Side-chain swaps in a nanobody against SfaG

The target is S-fimbrial protein subunit SfaG, from Enterobacteriaceae: MADSPMMKKYALALGLILSNSAMAYNTSDTIQVQVTGQIITAVCEVELDNTVSLGQIARQDLSVPGGNSAPVTFAVKLTNCSPELSKVTIAFSGTPYTADPDFSSAIYANELADGAQDVGLQLLNLDGNALINLANGVNYTMPLIPGSGSKVLSFIARMYTPHGTPTAGDFKSAVTLNFTYE

The starting nanobody, numbered sequentially along its chain: QVQLQESGGGLVQAGGSLRLSCAASGHTSRIQFMGWFRQAPGKEREFVGAIERKLGLTSYADSVKDRFTISRDNAKNTVYLEMNNLKPEDTAVYYCAAVSPFGPDLRDESQYDYWGQGTQVTVSS

Computed backbone of the complex, before any changes:
Amino acid sequence: MADSPMMKKYALALGLILSNSAMAYNTSDTIQVQVTGQIITAVCEVELDNTVSLGQIARQDLSVPGGNSAPVTFAVKLTNCSPELSKVTIAFSGTPYTADPDFSSAIYANELADGAQDVGLQLLNLDGNALINLANGVNYTMPLIPGSGSKVLSFIARMYTPHGTPTAGDFKSAVTLNFTYE
Amino acid sequence: QVQLQESGGGLVQAGGSLRLSCAASGHTSRIQFMGWFRQAPGKEREFVGAIERKLGLTSYADSVKDRFTISRDNAKNTVYLEMNNLKPEDTAVYYCAAVSPFGPDLRDESQYDYWGQGTQVTVSS
């Protein structure tokens, strides 16, 4: 069911510039009304740490095919949201894991060519009723409460090893989040 | 090679409860997600719910939300479906499924690699 509250409050800023004449003549009174307004784009301000660190992960913790590291939680904070917004959609994009094409729809690649091999990045939503693997090209939509002005969205990041044979090395995977509002 | 075995099905009166189990054996280290599906007579198989095994994150179909709970015991490689306030429309064969890599939507049965044989749940009015 549609649950959008209908806020039909239109505020016009009414400016009255009174004439310098203090004498009241019944023949004419002039009231100057200034109509002002602003056209804005309905958005939120987005706060997200530049870097989510997975820390150091022992190879033995990734020693079986399909294994994963301990998850790290991170958050996207939406603040100063326009009061009419009712949902946000986040489009996730990054480098898919193509070293084994079977996993390109599931995890992101390590972008460091000389870095750790046989590992990728898996992102999952932590909130919401639907469990979503936030792979390259996935959209994630969450409701916003109109007028609330803020929302915190929580996620986890973890390494995933397709074959259980990761090599030692550094790991970096850049994921771009693109926000659209309704 | 993963084998899944469901148990705990049976006959129950409407309003009653059942707990289904799905024991996984074999090469289970790759299994990240396990799901429950059901098929009523004459209908297509439908999603019931899923769990991410390490953290216990869950997802449910709208029709069973608030009545069904999925949990796991990783020491036993077992996932449970606790079904409460059962209704006659919950009558179906219940299937356990498992997957390692998956696409974005665990409600899509085509993403699951391994399936159990099913267990019958019958809810009488």

None of these binders has been made or tested, and every structure and binding effect described here is a prediction.

The first step combines S29->G in CDR1 with F102->L and L106->G in CDR3, and the nanobody is predicted to bind much worse. In the starting model, S29 rests on target V64, F102 lies against target N133 and hydrogen-bonds to it through its backbone, and L106 covers target L131. The variant has no reliable docked position. The glycines remove side chains and may loosen the loops, but no single swap can be blamed.

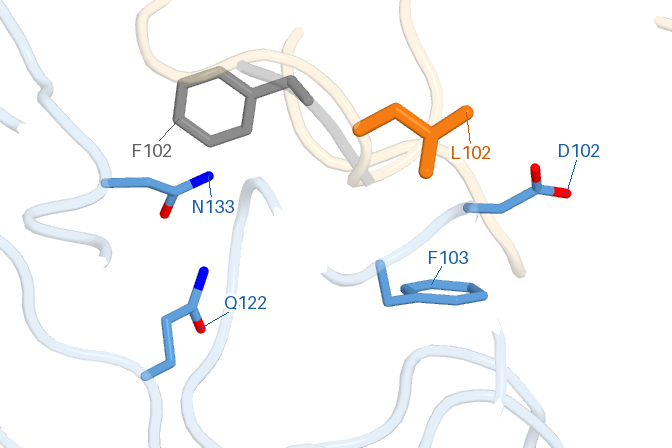
F102->L near target D102, F103, Q122 and N133, with the old side chain gray, the new one orange and the target's residues blue. The close-ups each come from a single predicted structure, whose polar contacts are dashed; only those that persist from model to model count as bonds in the text.

Next come F102->A and L106->T in CDR3, and predicted binding is much better. A102 gives up the hold on target N133 and only grazes that area. T106 stays against target L131 and adds hydrogen bonds to its backbone, from both main chain and side chain. Binder R107 also reaches target A130, while binder S100 loses its bond to target Y160. Pairing with the target strand plausibly outweighs the losses, though the swaps are not separated. This variant becomes the parent sequence, on which further swaps are made.

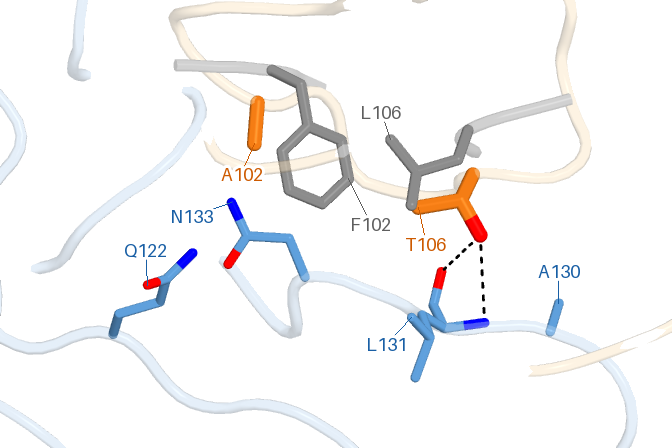
F102->A and L106->T with target Q122, A130, L131 and N133.

With E52->D and K54->G in CDR2, the design is predicted to bind much worse than the parent sequence. The shorter D52 keeps the salt bridge to target R158. K54 lies along target N68 and hydrogen-bonds to its side chain and backbone, all of which glycine forfeits. That loss is the likelier cause.

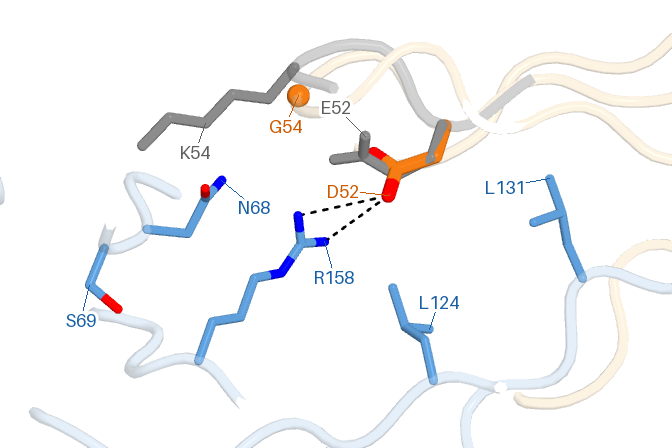
E52->D and K54->G with target N68, L124, L131 and R158.

S59->T in CDR2 and D105->N in CDR3 give much worse predicted binding. Binder S59 sits against target N129 and A130, whereas T59 hydrogen-bonds to the N129 backbone and contacts A130 and L131. Binder position 105 is peripheral with either residue. Elsewhere, binder R107 gains a bond to the target N129 backbone and binder P104 leaves target V138. These mixed changes do not explain so large a drop.

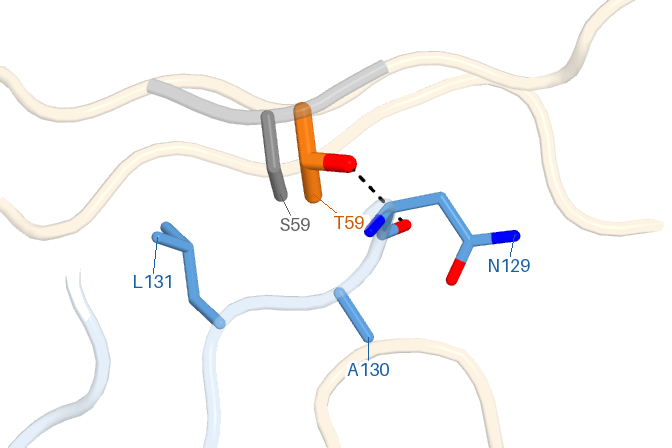
S59->T beside target N129, A130 and L131.

The next step makes F33->L in CDR1, L55->V in CDR2 and T106->D in CDR3, and is predicted to bind far worse. In the parent sequence, F33 covers target L124 and L131, L55 meets target P71, and T106 pairs with target L131. The model cannot place the variant with confidence. Smaller hydrophobic side chains may leave gaps, and aspartate brings a charge beside a leucine, so any of the swaps could contribute.

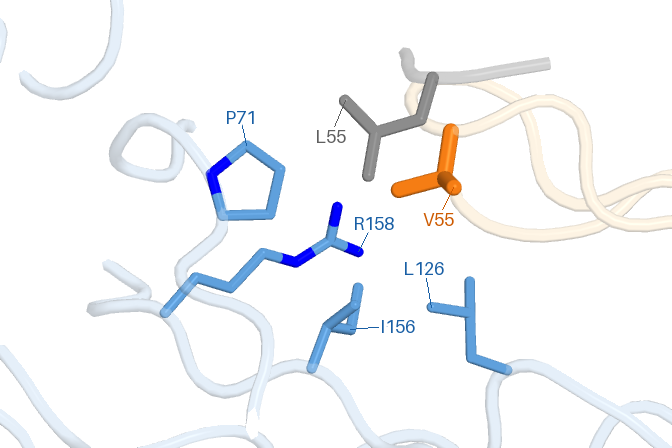
L55->V with target P71, L126, I156 and R158.

Q111->E, alone in CDR3, is predicted to bind worse. Neither residue makes a lasting contact with SfaG, so the contacts offer no explanation. The added negative charge may act indirectly.

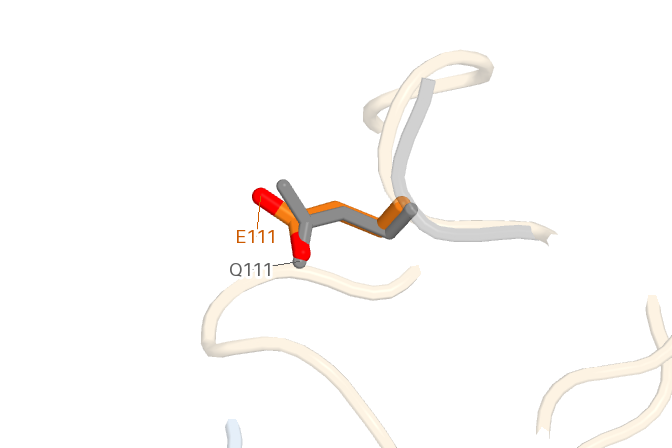
Q111->E, with no target residue close enough to be drawn.

After Q32->Y in CDR1, predicted binding is much worse. Binder Q32 hydrogen-bonds to target Q122, and with tyrosine there the complex no longer settles into a dependable arrangement. A large, rigid ring probably fits this polar site poorly.

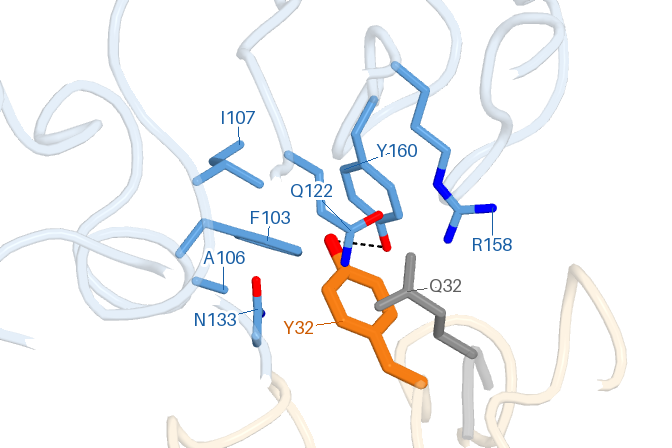
Q32->Y among target F103, Q122, N133, R158 and Y160.

T58->F in CDR2 is predicted to bind worse. Threonine only brushes target L131, and phenylalanine does no more. The ring finds no new hydrophobic contact, and the reason for the decline is not evident at the interface.

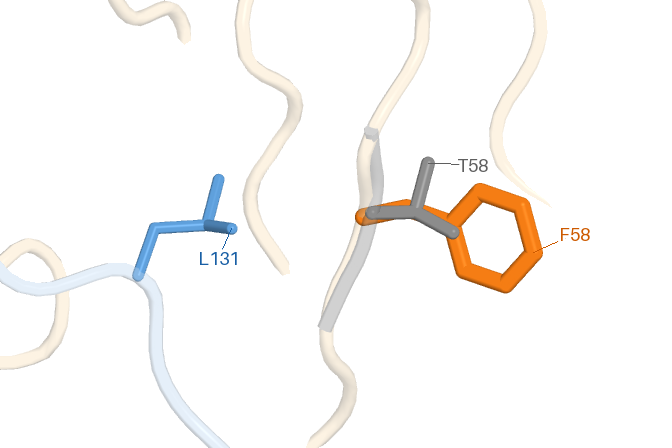
T58->F near target L131.

Together, F33->T in CDR1, L55->D in CDR2 and G103->T in CDR3 make predicted binding far worse. The variant's placement is uncertain. F33 and L55 normally meet the target's nonpolar L124, L131 and P71, which smaller polar residues would be expected to cover poorly. Binder G103 only skims target N133, although a branched residue there could constrain the loop.

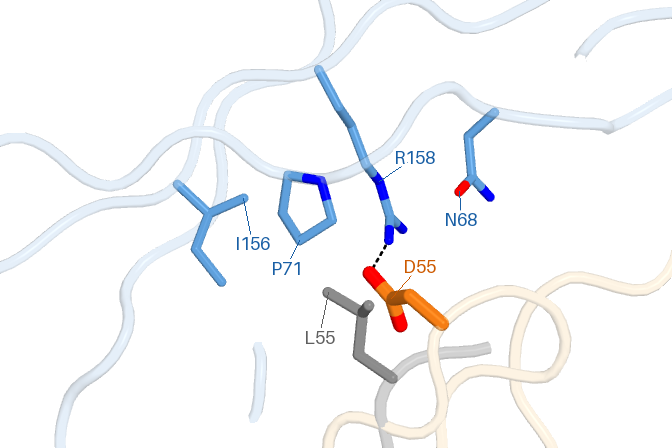
L55->D with target N68, P71, I156 and R158.

D108->Y in CDR3 is predicted to bind better. Neither aspartate nor tyrosine touches the target consistently, so no direct contact accounts for the gain. Removing a negative charge or changing the loop's preferred shape might be responsible. Y108 joins the parent sequence.

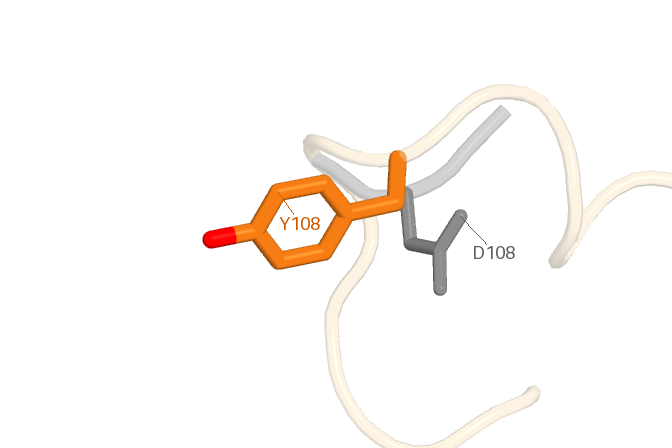
D108->Y, with no target residue near enough to show.

The combination of A50->L and K54->Y in CDR2 with P104->T in CDR3 is predicted to bind much worse. No trustworthy binding geometry emerges. In the parent sequence, A50 lies at the fringe of target L131, K54 bonds to the target N68 backbone, and P104 pairs backbone to backbone with target N133. Crowding in CDR2 or loss of proline's rigidity in CDR3 could each disturb this fit.

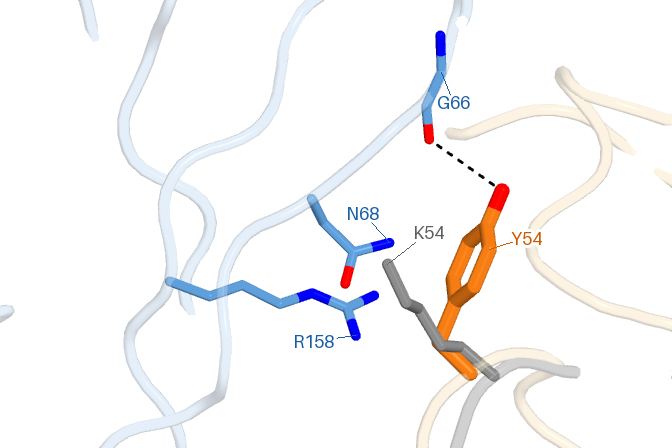
K54->Y near target G66, N68 and R158.

With Q32->D in CDR1, L57->Y in CDR2 and G103->S in CDR3, predicted binding is better. D32 keeps the hydrogen bond to target Q122 and adds a salt bridge to target R158. Y57 stays on target L126 but trades L131 for I156, and S103, like glycine, only skims target N133. Binder F33 and E52 gain contact with target L126, and binder K54 moves its bond from the backbone of target N68 to that of G66. The new charge pair is an appealing explanation, but it is not tested alone. All three swaps enter the parent sequence.

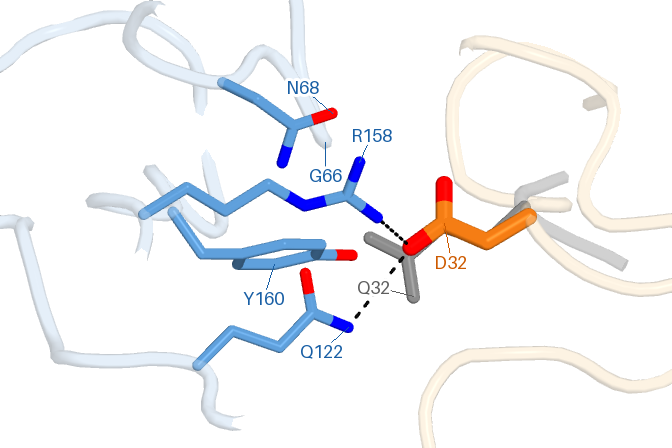
Q32->D with target N68, Q122, R158 and Y160.

K54->H and Y57->L in CDR2 are predicted to bind much worse. H54 retains the bond to the target G66 backbone and lies against N68, but loses lysine's hydrogen bond to it. L57 keeps target I156 and loses L126. CDR1 also changes: S29 and R30 let go of target P65, and R30 exchanges its bond to the target P162 backbone for a salt bridge with target D102. Binder F33 gains contact with target N133, but the additions apparently fail to offset the losses.

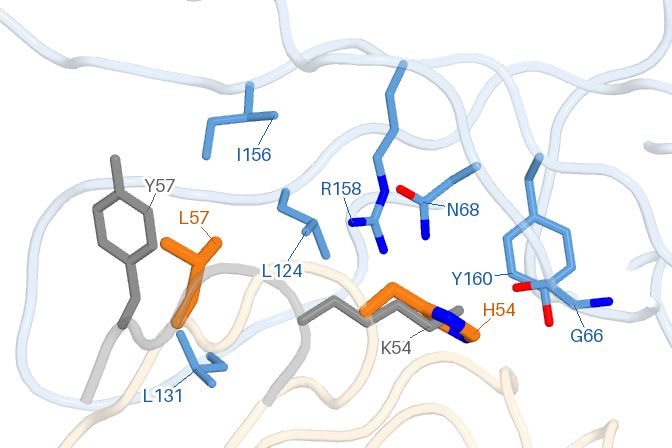
K54->H and Y57->L with target G66, N68, L131, I156 and R158.

The single CDR1 swap F33->R gives far worse predicted binding. Phenylalanine sits on target L124, L126 and L131, and the arginine variant has no convincing docked arrangement. This leucine patch probably needs a large nonpolar partner, which is also consistent with the earlier steps carrying leucine or threonine here.

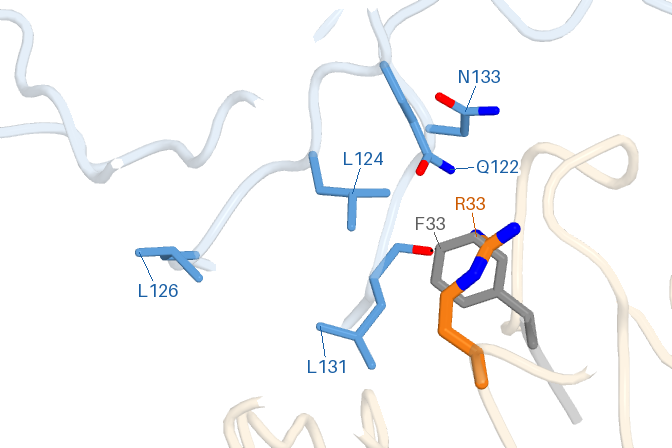
F33->R with target Q122, L124, L126, L131 and N133.

R30->K in CDR1, paired with S103->N in CDR3, is predicted to bind much worse. K30 still lies against target P65 and F103, but lacks arginine's hydrogen bonds to target H163 and the P162 backbone. Binder N103 loses serine's faint contact with target N133. The result suggests that arginine's broad hydrogen-bonding head matters beyond its charge, although the swap at 103 may share responsibility.

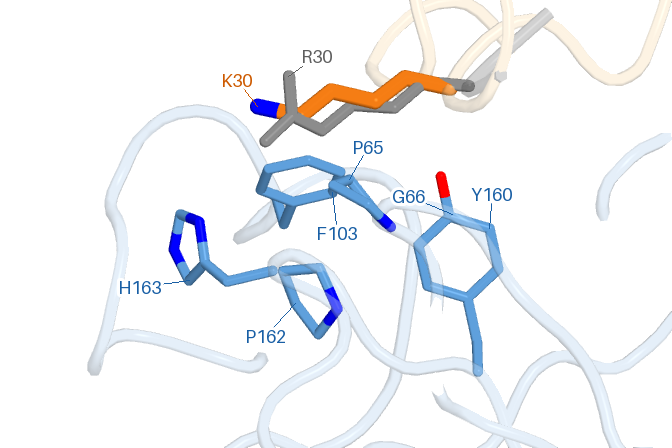
R30->K with target P65, F103, P162 and H163.

For S29->N in CDR1, S59->W in CDR2 and T106->S in CDR3, predicted binding is far worse. Binder N29 loses serine's bond to the target P65 backbone, while S106 preserves threonine's contacts with target L131. W59 gives up target G128, keeps A130 and L131, and reaches L126 and N125, bonding to the latter's backbone. The nanobody shifts, however, and binder R30 loses target F103, P162 and H163. The bulky tryptophan may gain local contact at the expense of the overall fit.

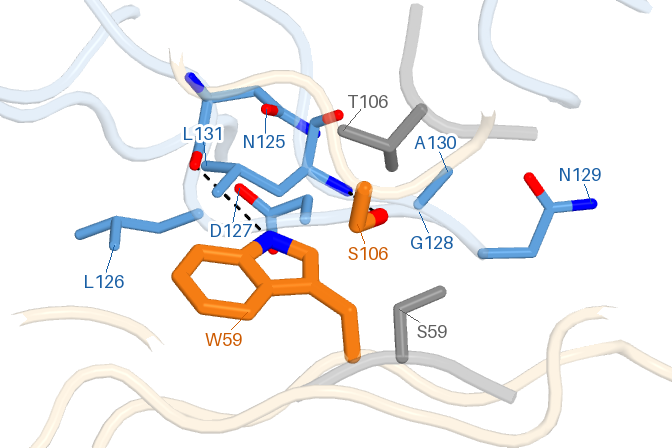
S59->W and T106->S along target N125 to L131.

S103->I and D105->Q in CDR3 are predicted to bind much worse. In the parent sequence, S103 lightly touches target N133 and D105 rests against target I132, while the variant cannot be positioned reliably. The swaps flank binder P104, so larger side chains may disturb its backbone pairing with target N133.

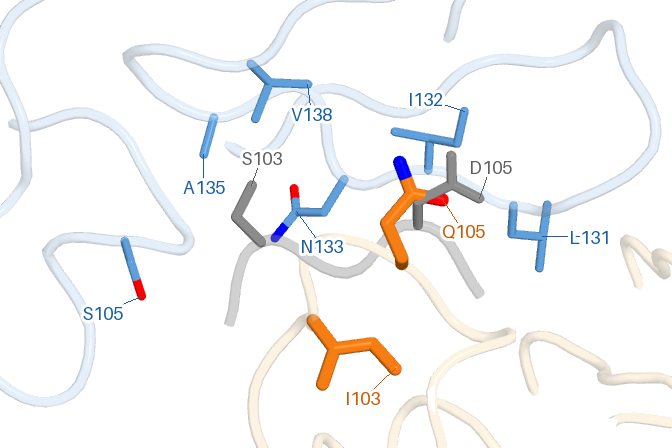
S103->I and D105->Q with target L131, I132, N133 and V138.

The best design overall carries Q32->D, L57->Y, F102->A, G103->S, L106->T and D108->Y. Its interface is modelled with confidence, and it is predicted to bind much better than the starting nanobody.

Final sequence: QVQLQESGGGLVQAGGSLRLSCAASGHTSRIDFMGWFRQAPGKEREFVGAIERKLGYTSYADSVKDRFTISRDNAKNTVYLEMNNLKPEDTAVYYCAAVSPASPDTRYESQYDYWGQGTQVTVSS

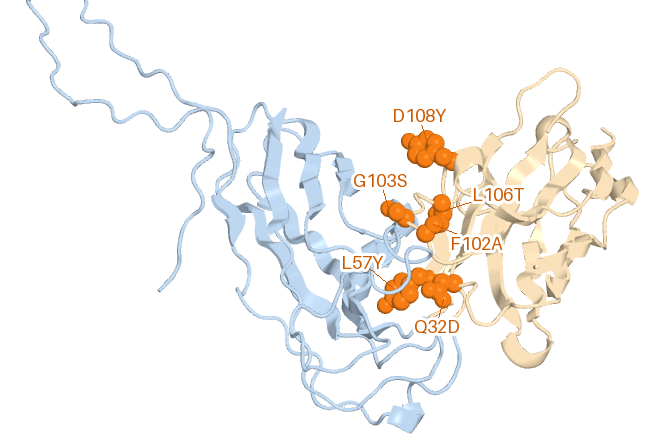
The whole final complex, with SfaG pale blue, the nanobody pale orange and the side chains that differ from the start as orange spheres.

Against SfaG, the predictions favor a hydrophobic center with specific polar contacts around it. Binder F33 covers target L124, L126 and L131, supported by Y57 on L126 and I156 and by L55 on P71. Acidic residues at binder positions 32 and 52 meet target R158, with D32 also bonding to Q122. Long, basic side chains hold the target's loops: R30 reaches P65, F103, P162 and H163, and K54 reaches G66 and N68. Small serines suit binder positions 29 and 59, beside target P65 and A130 respectively.

In CDR3, the favored arrangement pairs the backbones of binder P104 and T106 with target N133 and L131, helped by a hydroxyl at 106 and accompanied by small residues at 102 and 103. Binder P101 rests on target F103 and Y160. Tyrosine is preferred to aspartate at 108 despite making no steady contact.

Taken singly, the predictions argue against arginine at binder position 33, tyrosine at 32, phenylalanine at 58 and glutamate at 111. Replacing R30 or K54, shrinking F33 or L55, and enlarging S59 or S103 also look unfavorable, though that evidence comes only from combined swaps.